Designing a minibinder against an HDIG domain-containing protein

The target is an HDIG domain-containing protein from Peptococcus.

Target sequence: MSYIARLMALESYRQALTALERREADRIYCKHDLDHFLDVARITLLLCQAHDIEADRDSVYLAALMHDLGRLDRDEADHNVAGSVLAAQWLDAIGFPKDRQEVVLTLIEEHGWPGKKAPANLSEAFSLADSYSRACYYCPAADSCFWPPDRKNTHPIY

Starting binder sequence: SLEELKDILSELKMQLADAILAVFFKEDENPDYQPTDEEKQRRADLFEDIKIVSRLIKEAIKAAN

Structure prediction before any mutation:
Amino acid sequence: MSYIARLMALESYRQALTALERREADRIYCKHDLDHFLDVARITLLLCQAHDIEADRDSVYLAALMHDLGRLDRDEADHNVAGSVLAAQWLDAIGFPKDRQEVVLTLIEEHGWPGKKAPANLSEAFSLADSYSRACYYCPAADSCFWPPDRKNTHPIY
Amino acid sequence: SLEELKDILSELKMQLADAILAVFFKEDENPDYQPTDEEKQRRADLFEDIKIVSRLIKEAIKAAN
Repeated sequence: MSYIARLMALESYRQALTALERREADRIYCKHDLDHFLDVARITLLLCQAHDIEADRDSVYLAALMHDLGRLDRDEADHNVAGSVLAAQWLDAIGFPKDRQEVVLTLIEEHGWPGKKAPANLSEAFSLADSYSRACYYCPAADSCFWPPDRKNTHPIY
Repeated sequence: SLEELKDILSELKMQLADAILAVFFKEDENPDYQPTDEEKQRRADLFEDIKIVSRLIKEAIKAAN
């Protein structure tokens, strides 16, 4: 069974994902749900292909599927650190090789808006994918959204 | 040493993940659950310790290069 399939079958991850989506049900801004996570994974790989960046498919999908689960800690604003420590437990639970875990954890810990630029490495591609996944051009909350105009997407990037 | 700092960081991260999940399972069982001041402080202390140790590791790597 693939590592991605092992994660999707892991009970603690499934509980976390379900709870996050339930808590986000009334959110008027960009939601943190499975569809977003899958978009981030796919856009990361497309960016890597377009820019000749080496990318391990398992590492990208695992990072994307877990990167926002730190939002389960409602008391902590640093969701990147919270997400990485949860991901470390889940990566161990699915038997993901230790020497490959650091790539996944670094993607989660360091993701954030890198500015509009061509990505030079996997971490930048992953961070860009997180922003490019958002349909700001059709968002009903665009007028109240805190993103500056130059961060918002004016059209589908990928 | 750098090895000792990495071991400390790994332990702190494991403790933080356990603390987050412990609160999460209580909240999932009871949507009205409010974390205690002790639960909040424990997670906050672990976050701070992780930040400190992560910084020390980065400084140790820089000094070794």

All structures and binding outcomes described here are computed predictions, and none has been checked by experiment.

1. What does Glu27Arg, in the binder's first helix, do to the starting design, our initial baseline? Result: it is predicted to weaken binding greatly. Glu27 forms salt bridges with the target's Arg23 and Arg74. Arginine gives these up and puts a positive charge close to Arg74, so attraction probably turns into repulsion. The baseline stays as it is.

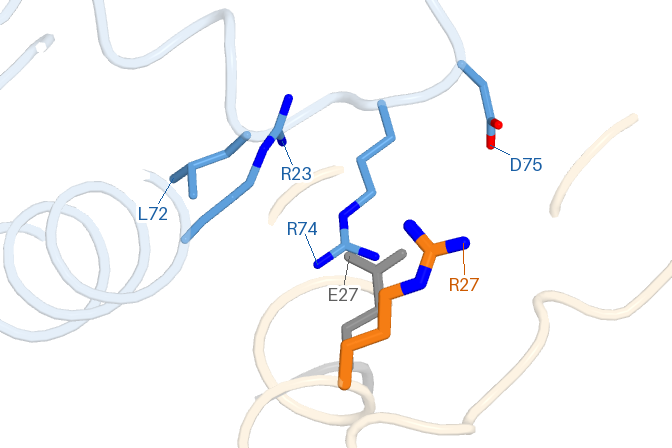
Glu27Arg is shown with the old side chain in gray, the new one in orange, and target residues Arg23, Leu72, Arg74 and Asp75 in blue. These views use one predicted model apiece and draw its polar contacts as dashes; a bond that most other predictions lack is treated as absent in the text.

2. How does Arg43Lys, in the binder's second helix, fare? Result: this mutant is predicted to weaken binding. Lysine keeps the salt bridges to the target's Asp73 and Asp75, but it does not rest against Asp75 as arginine does, and the binder's Lys40 loses its packing there too. Charge alone seems insufficient, and arginine's broad, flat tip may fit this acidic loop better.

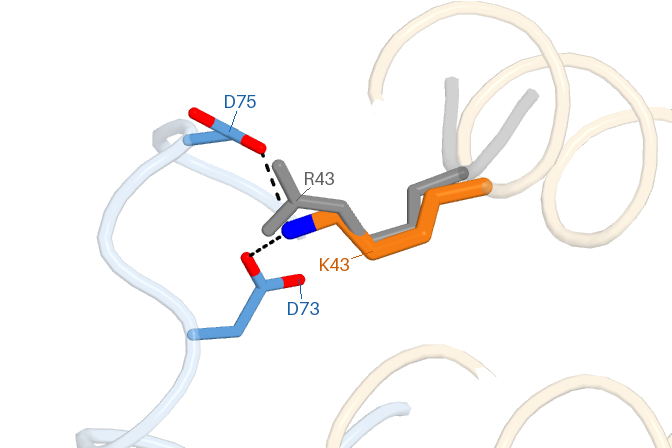
Arg43Lys is shown with the target's Asp73 and Asp75.

3. What happens with Glu27Phe in the first helix? Result: the replacement is predicted to weaken binding sharply. The ring lies against the target's Arg74, but the salt bridges to Arg23 and Arg74 are gone. Since no positive charge is introduced, the loss of the acid appears costly in itself, and aromatic contact does not make up for it.

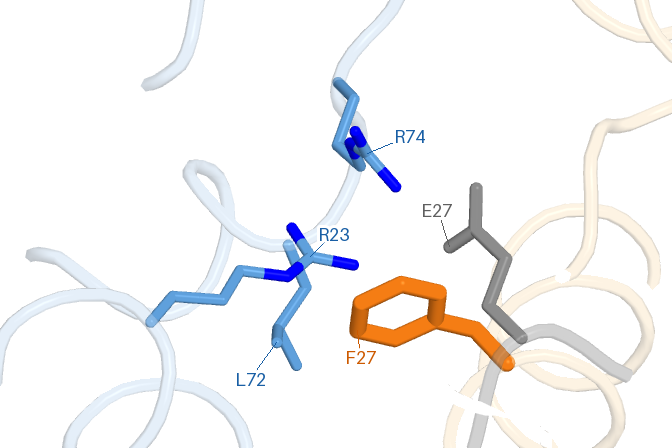
Glu27Phe appears beside target residues Arg23, Leu72 and Arg74.

4. How does the first helix respond to Ala17His? Result: binding is predicted to weaken. Alanine sits against the target's Val85 and Gln89. Histidine leaves Val85, contacts Leu86, Gln89 and Trp90, and hydrogen bonds to the Leu86 backbone. Some new packing appears elsewhere, but the binder loses Lys13's salt bridge to target Glu109, Asp18's hydrogen bond to target Gln89, and Ile20's contact with target Ala82. The larger side chain may shift how the helix sits.

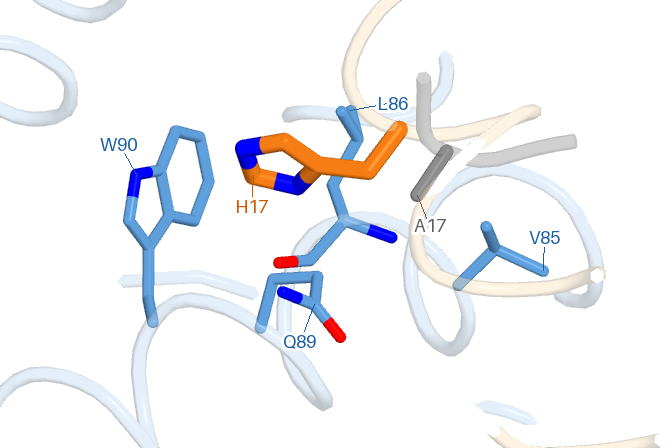
Ala17His is drawn with the target's Val85, Leu86, Gln89 and Trp90.

5. What is the effect of Phe47Arg in the second helix? Result: it is predicted to weaken binding. Phenylalanine covers the target's Glu76, Val81 and Ala82. Arginine forms salt bridges with Asp73 and Glu76 and still lies along Glu76, but leaves Val81 and Ala82. Among other shifts, binder Ile20 loses target Ala82 and binder Glu27 loses its bridge to target Arg74. The new charge pairs apparently cannot replace a ring on this nonpolar patch.

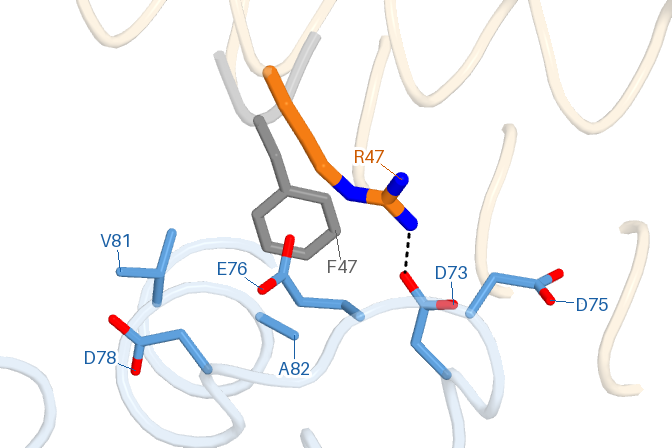
Phe47Arg is shown among target residues including Asp73, Glu76, Val81 and Ala82.

6. What comes of Leu21His in the first helix? Result: the mutant is predicted to bind more weakly than the baseline. Leucine makes a hydrophobic contact with the target's Leu86. Histidine retains that contact, reaches Trp90 and hydrogen bonds to Gln89, while binder Arg43 stops packing against target Asp75. These contacts do not readily explain the outcome, though partly burying a polar ring may carry a cost.

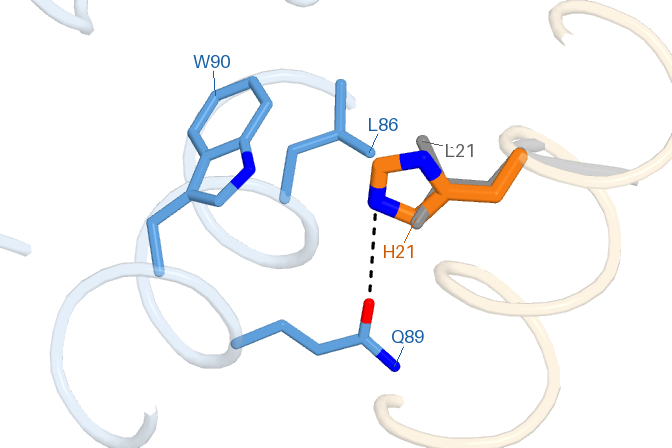
Leu21His appears with the target's Leu86, Gln89 and Trp90.

7. How does Ile20Val, also in the first helix, compare with the baseline? Result: it is predicted to weaken binding by a wide margin. Isoleucine touches the target's Asp73, Ala82 and Leu86. Valine, one carbon smaller, keeps Asp73 and Leu86 but no longer reaches Ala82. So small a change in contacts does not by itself account for so large an effect.

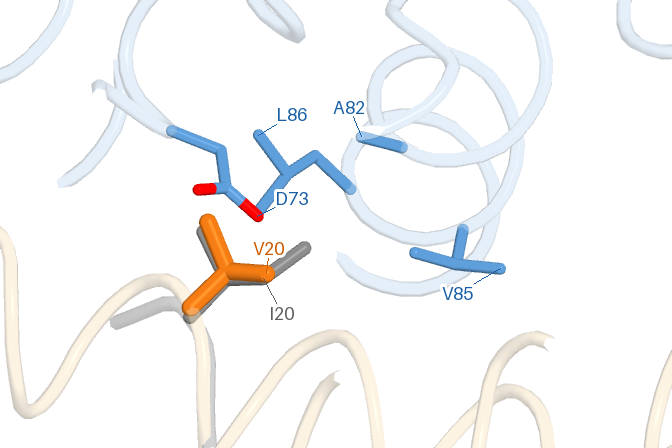
Ile20Val is drawn with target residues Asp73, Ala82, Val85 and Leu86.

8. What about Pro35Glu, in the loop between the binder's helices? Result: this replacement is predicted to weaken binding. Proline only grazes the target's Asp75, whereas glutamate brings a negative charge close to that acid. The binder's Lys40 and Arg43 both lose their packing against Asp75, and its Phe47 trades target Glu76 for Ala77. Repulsion is a plausible cause, and losing proline's rigidity may add to it.

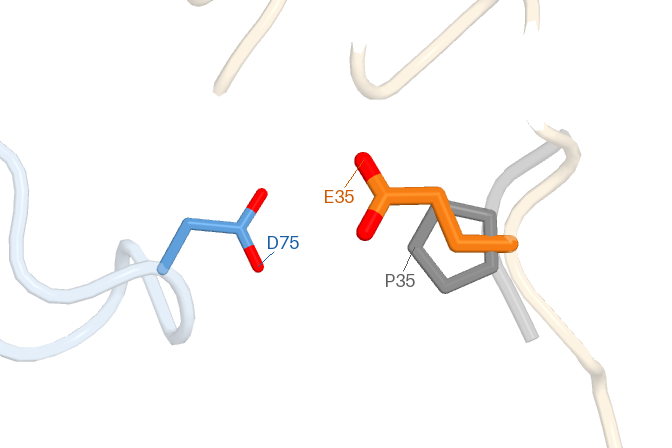
Pro35Glu is shown with the target's Asp75.

9. What does Phe24Leu do in the first helix? Result: weaker binding is predicted. Phenylalanine spans the target's Gln15, Ala16, Ala19 and Leu72, and leucine holds all of these except Gln15. The neighboring binder residue Phe25 settles against target Ser12 and Gln15, while binder Arg43 loses its packing on target Asp75. The broad ring probably fills this site better than a smaller, branched side chain.

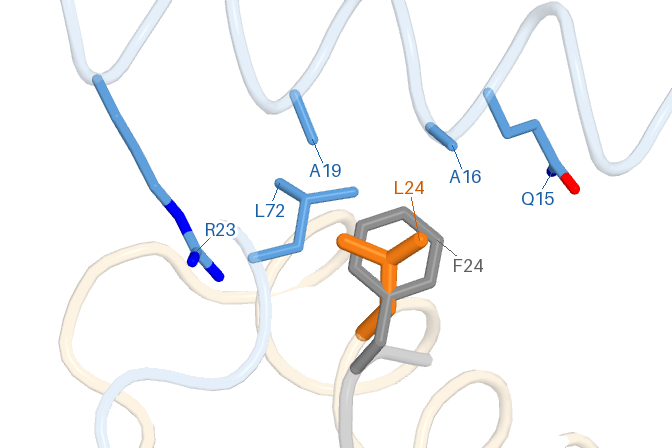
Phe24Leu appears with target residues Gln15, Ala16, Ala19, Arg23 and Leu72.

10. How does Phe47Trp fare in the second helix? Result: it is predicted to weaken binding severely. Phenylalanine rests on the target's Glu76, Val81 and Ala82, but the tryptophan mutant cannot be placed reliably, so its contacts are unknown. The double ring may be too bulky for the site, although that remains a guess.

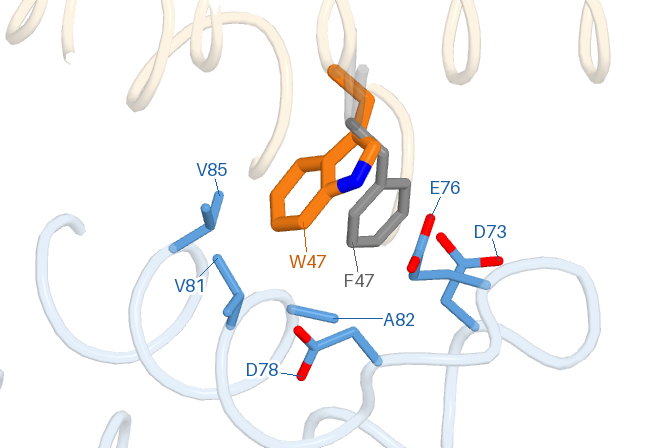
Phe47Trp is drawn with target residues including Asp73, Glu76, Val81 and Ala82.

11. What follows from Arg43Gln in the second helix? Result: this mutant is predicted to weaken binding greatly. Arginine's salt bridges to the target's Asp73 and Asp75 disappear, leaving glutamine in only faint contact with Asp73. Binder Lys40 also comes away from Asp75. Lysine keeps the bridges and costs less, which suggests that positive charge is the main requirement here and arginine's shape a further benefit.

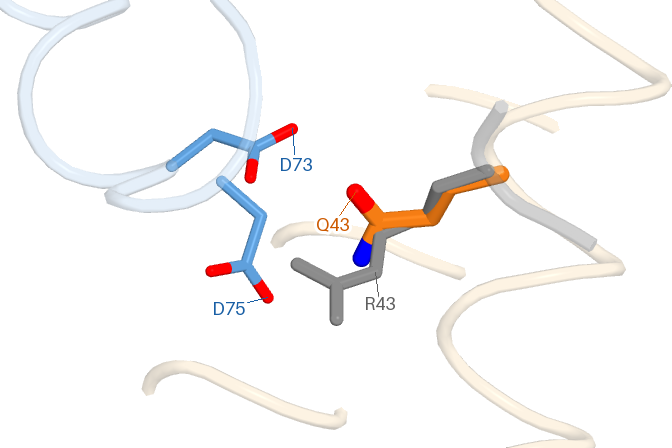
Arg43Gln appears beside the target's Asp73 and Asp75.

12. Where does Glu27Met, in the first helix, leave the design? Result: binding is predicted to be far weaker. Methionine merely brushes the target's Arg74 and cannot form glutamate's salt bridges to Arg23 and Arg74. Basic, aromatic and flexible nonpolar replacements all do badly at this position, so the negative charge is probably what matters.

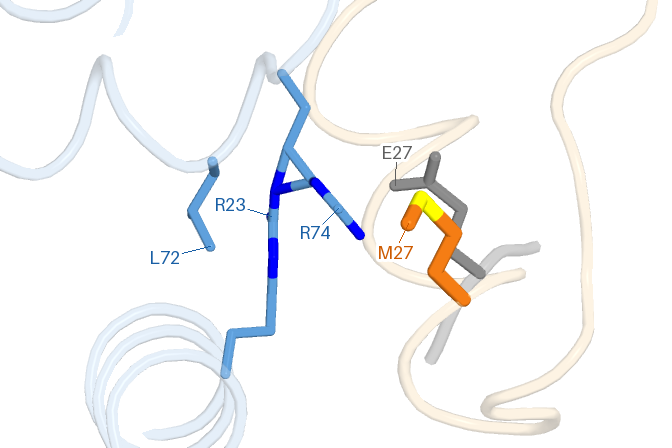
Glu27Met is shown with target residues Arg23, Leu72 and Arg74.

13. What is the effect of Asp28Asn in the first helix? Result: it is predicted to strengthen binding, and this mutant becomes the baseline. Aspartate forms a salt bridge with the target's Arg22, while the similarly sized but neutral asparagine only lightly touches Gln15, Ala19 and Arg22. Binder Glu27 also loses its bridge to target Arg74. The contacts do not explain the gain. One possibility is that a neutral amide is easier to draw out of water at this spot than a charged group.

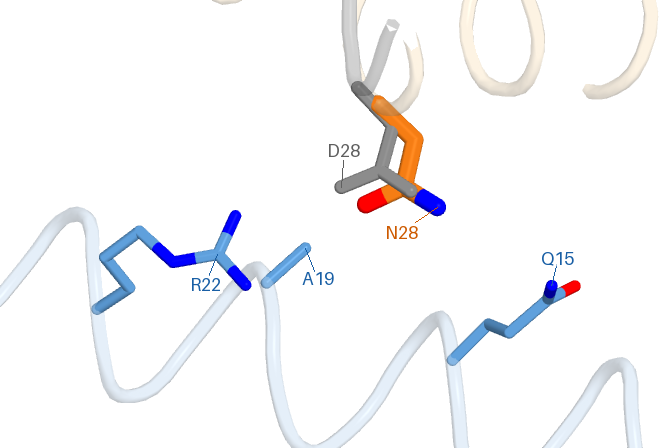
Asp28Asn is drawn with the target's Gln15, Ala19 and Arg22.

14. With Asn28 in place, what does Phe47Tyr do in the second helix? Result: the replacement is predicted to strengthen binding, and it joins Asp28Asn in the baseline. In the preceding baseline, phenylalanine contacts the target's Glu76 and Val81. Tyrosine keeps these, also lies against Asp73 and Ala82, and hydrogen bonds to Asp73. It likely suits this mixed surface because its ring covers the nonpolar patch while its hydroxyl can reach the adjacent acid.

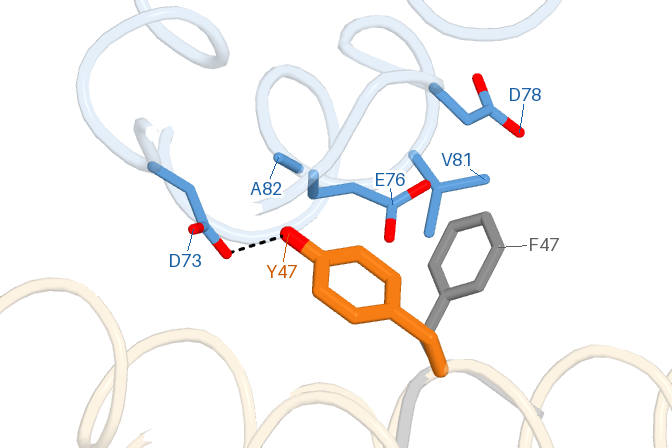
Phe47Tyr appears among target residues Asp73, Glu76, Asp78, Val81 and Ala82.

15. How does Tyr47Leu, at the same position, compare with this baseline? Result: it is predicted to weaken binding sharply, so tyrosine stays. Leucine still touches the target's Glu76 and Val81, but loses the hydrogen bond to Asp73 and the packing against Asp73 and Ala82. Gains elsewhere, including a restored bridge from binder Glu27 to target Arg74 and a hydrogen bond from binder Asn28 to target Arg22, do not compensate. The site seems to prefer a single aromatic ring.

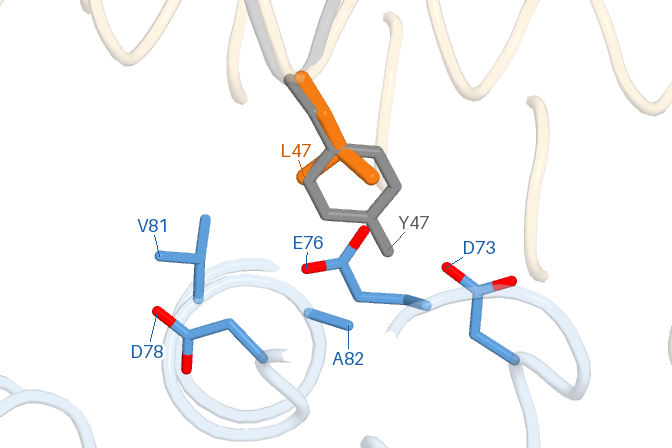
Tyr47Leu is shown with the target's Asp73, Glu76, Asp78, Val81 and Ala82.

16. What happens with Ile20Asn in the first helix? Result: predicted binding is essentially unchanged, and the baseline keeps isoleucine. Packing against the target's Asp73, Ala82 and Leu86 gives way to glancing contact with Asp73, Val85 and Leu86. Binder Lys13 moves from target Val85 to Ala88, binder Met14 gains target Ala88 and Gln89, and binder Phe24 loses target Gln15 and Ala16. These shifts may offset one another, but they do not clearly explain why asparagine is tolerated when valine, on the earlier baseline, is so costly.

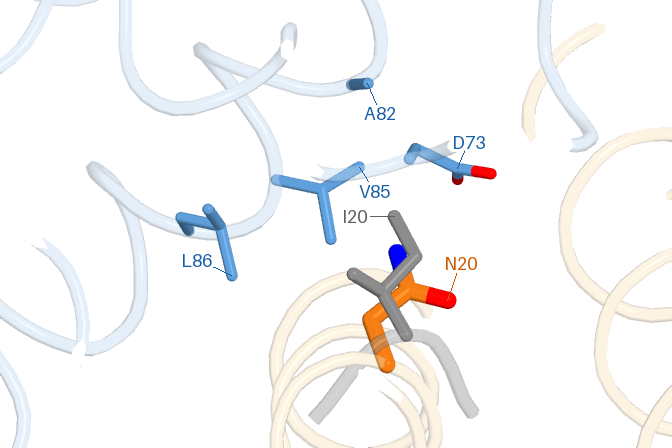
Ile20Asn is drawn beside target residues Asp73, Ala82, Val85 and Leu86.

17. What does Phe25Val do in the first helix? Result: it is predicted to leave binding about the same, and it is not carried forward. Phenylalanine only skims the target's Ser12 and Gln15, and valine has no consistent contact with the target. This position probably lies at the rim of the interface, where the ring contributes little.

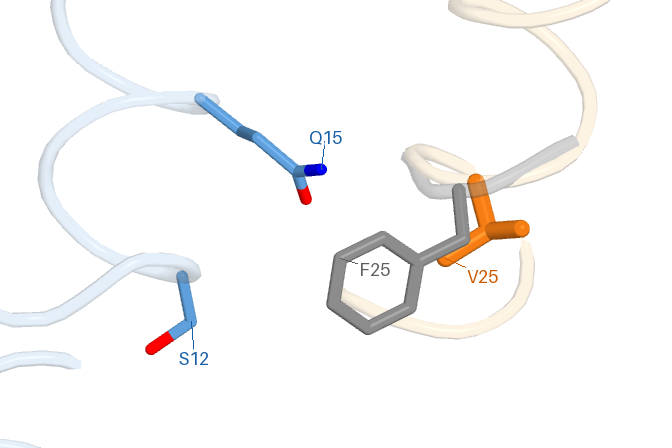
Phe25Val appears with the target's Ser12 and Gln15.

The best design overall carries Asp28Asn and Phe47Tyr. Its interface is modelled with confidence, and it is predicted to bind far more strongly than the starting design.

Final binder sequence: SLEELKDILSELKMQLADAILAVFFKENENPDYQPTDEEKQRRADLYEDIKIVSRLIKEAIKAAN

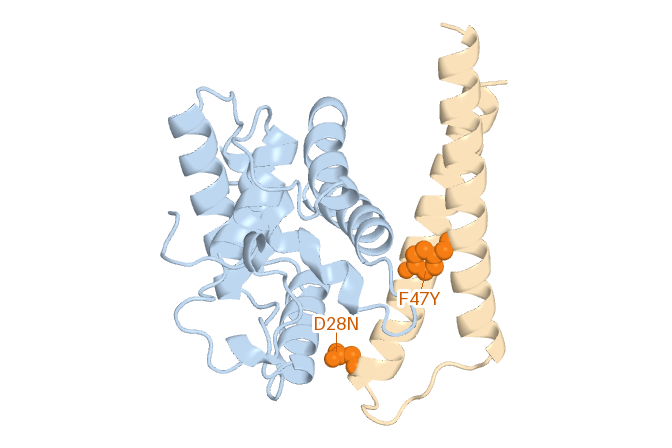
The whole final complex is shown with the target in pale blue, the binder in pale orange, and the side chains changed by Asp28Asn and Phe47Tyr as orange spheres.

So what does this target want from a binder? On the binder's second helix, the predictions favor arginine at position 43, paired with the target's Asp73 and Asp75, and tyrosine at 47, covering target Val81 and Ala82 while hydrogen bonding to Asp73. Phenylalanine is the next choice at 47, whereas arginine, leucine and tryptophan are disfavored.

On the first helix, they favor glutamate at 27 facing the target's Arg23, phenylalanine at 24 across target Gln15, Ala16, Ala19 and Leu72, and neutral asparagine over aspartate at 28. Small alanine at 17 and nonpolar leucine at 21 both suit the target helix around Val85 and Leu86 better than histidine does. Isoleucine is a reasonable choice at 20, though the mixed outcomes with valine and asparagine support no simple rule, and position 25 tolerates the loss of its ring.

The predictions argue against removing the charge at binder positions 27 or 43, and against placing like charges near the target's Arg74 or Asp75. They also caution against judging a replacement by its new salt bridges or hydrogen bonds alone: the added polar bond that accompanies a predicted gain here comes from a side chain that also preserves the existing packing.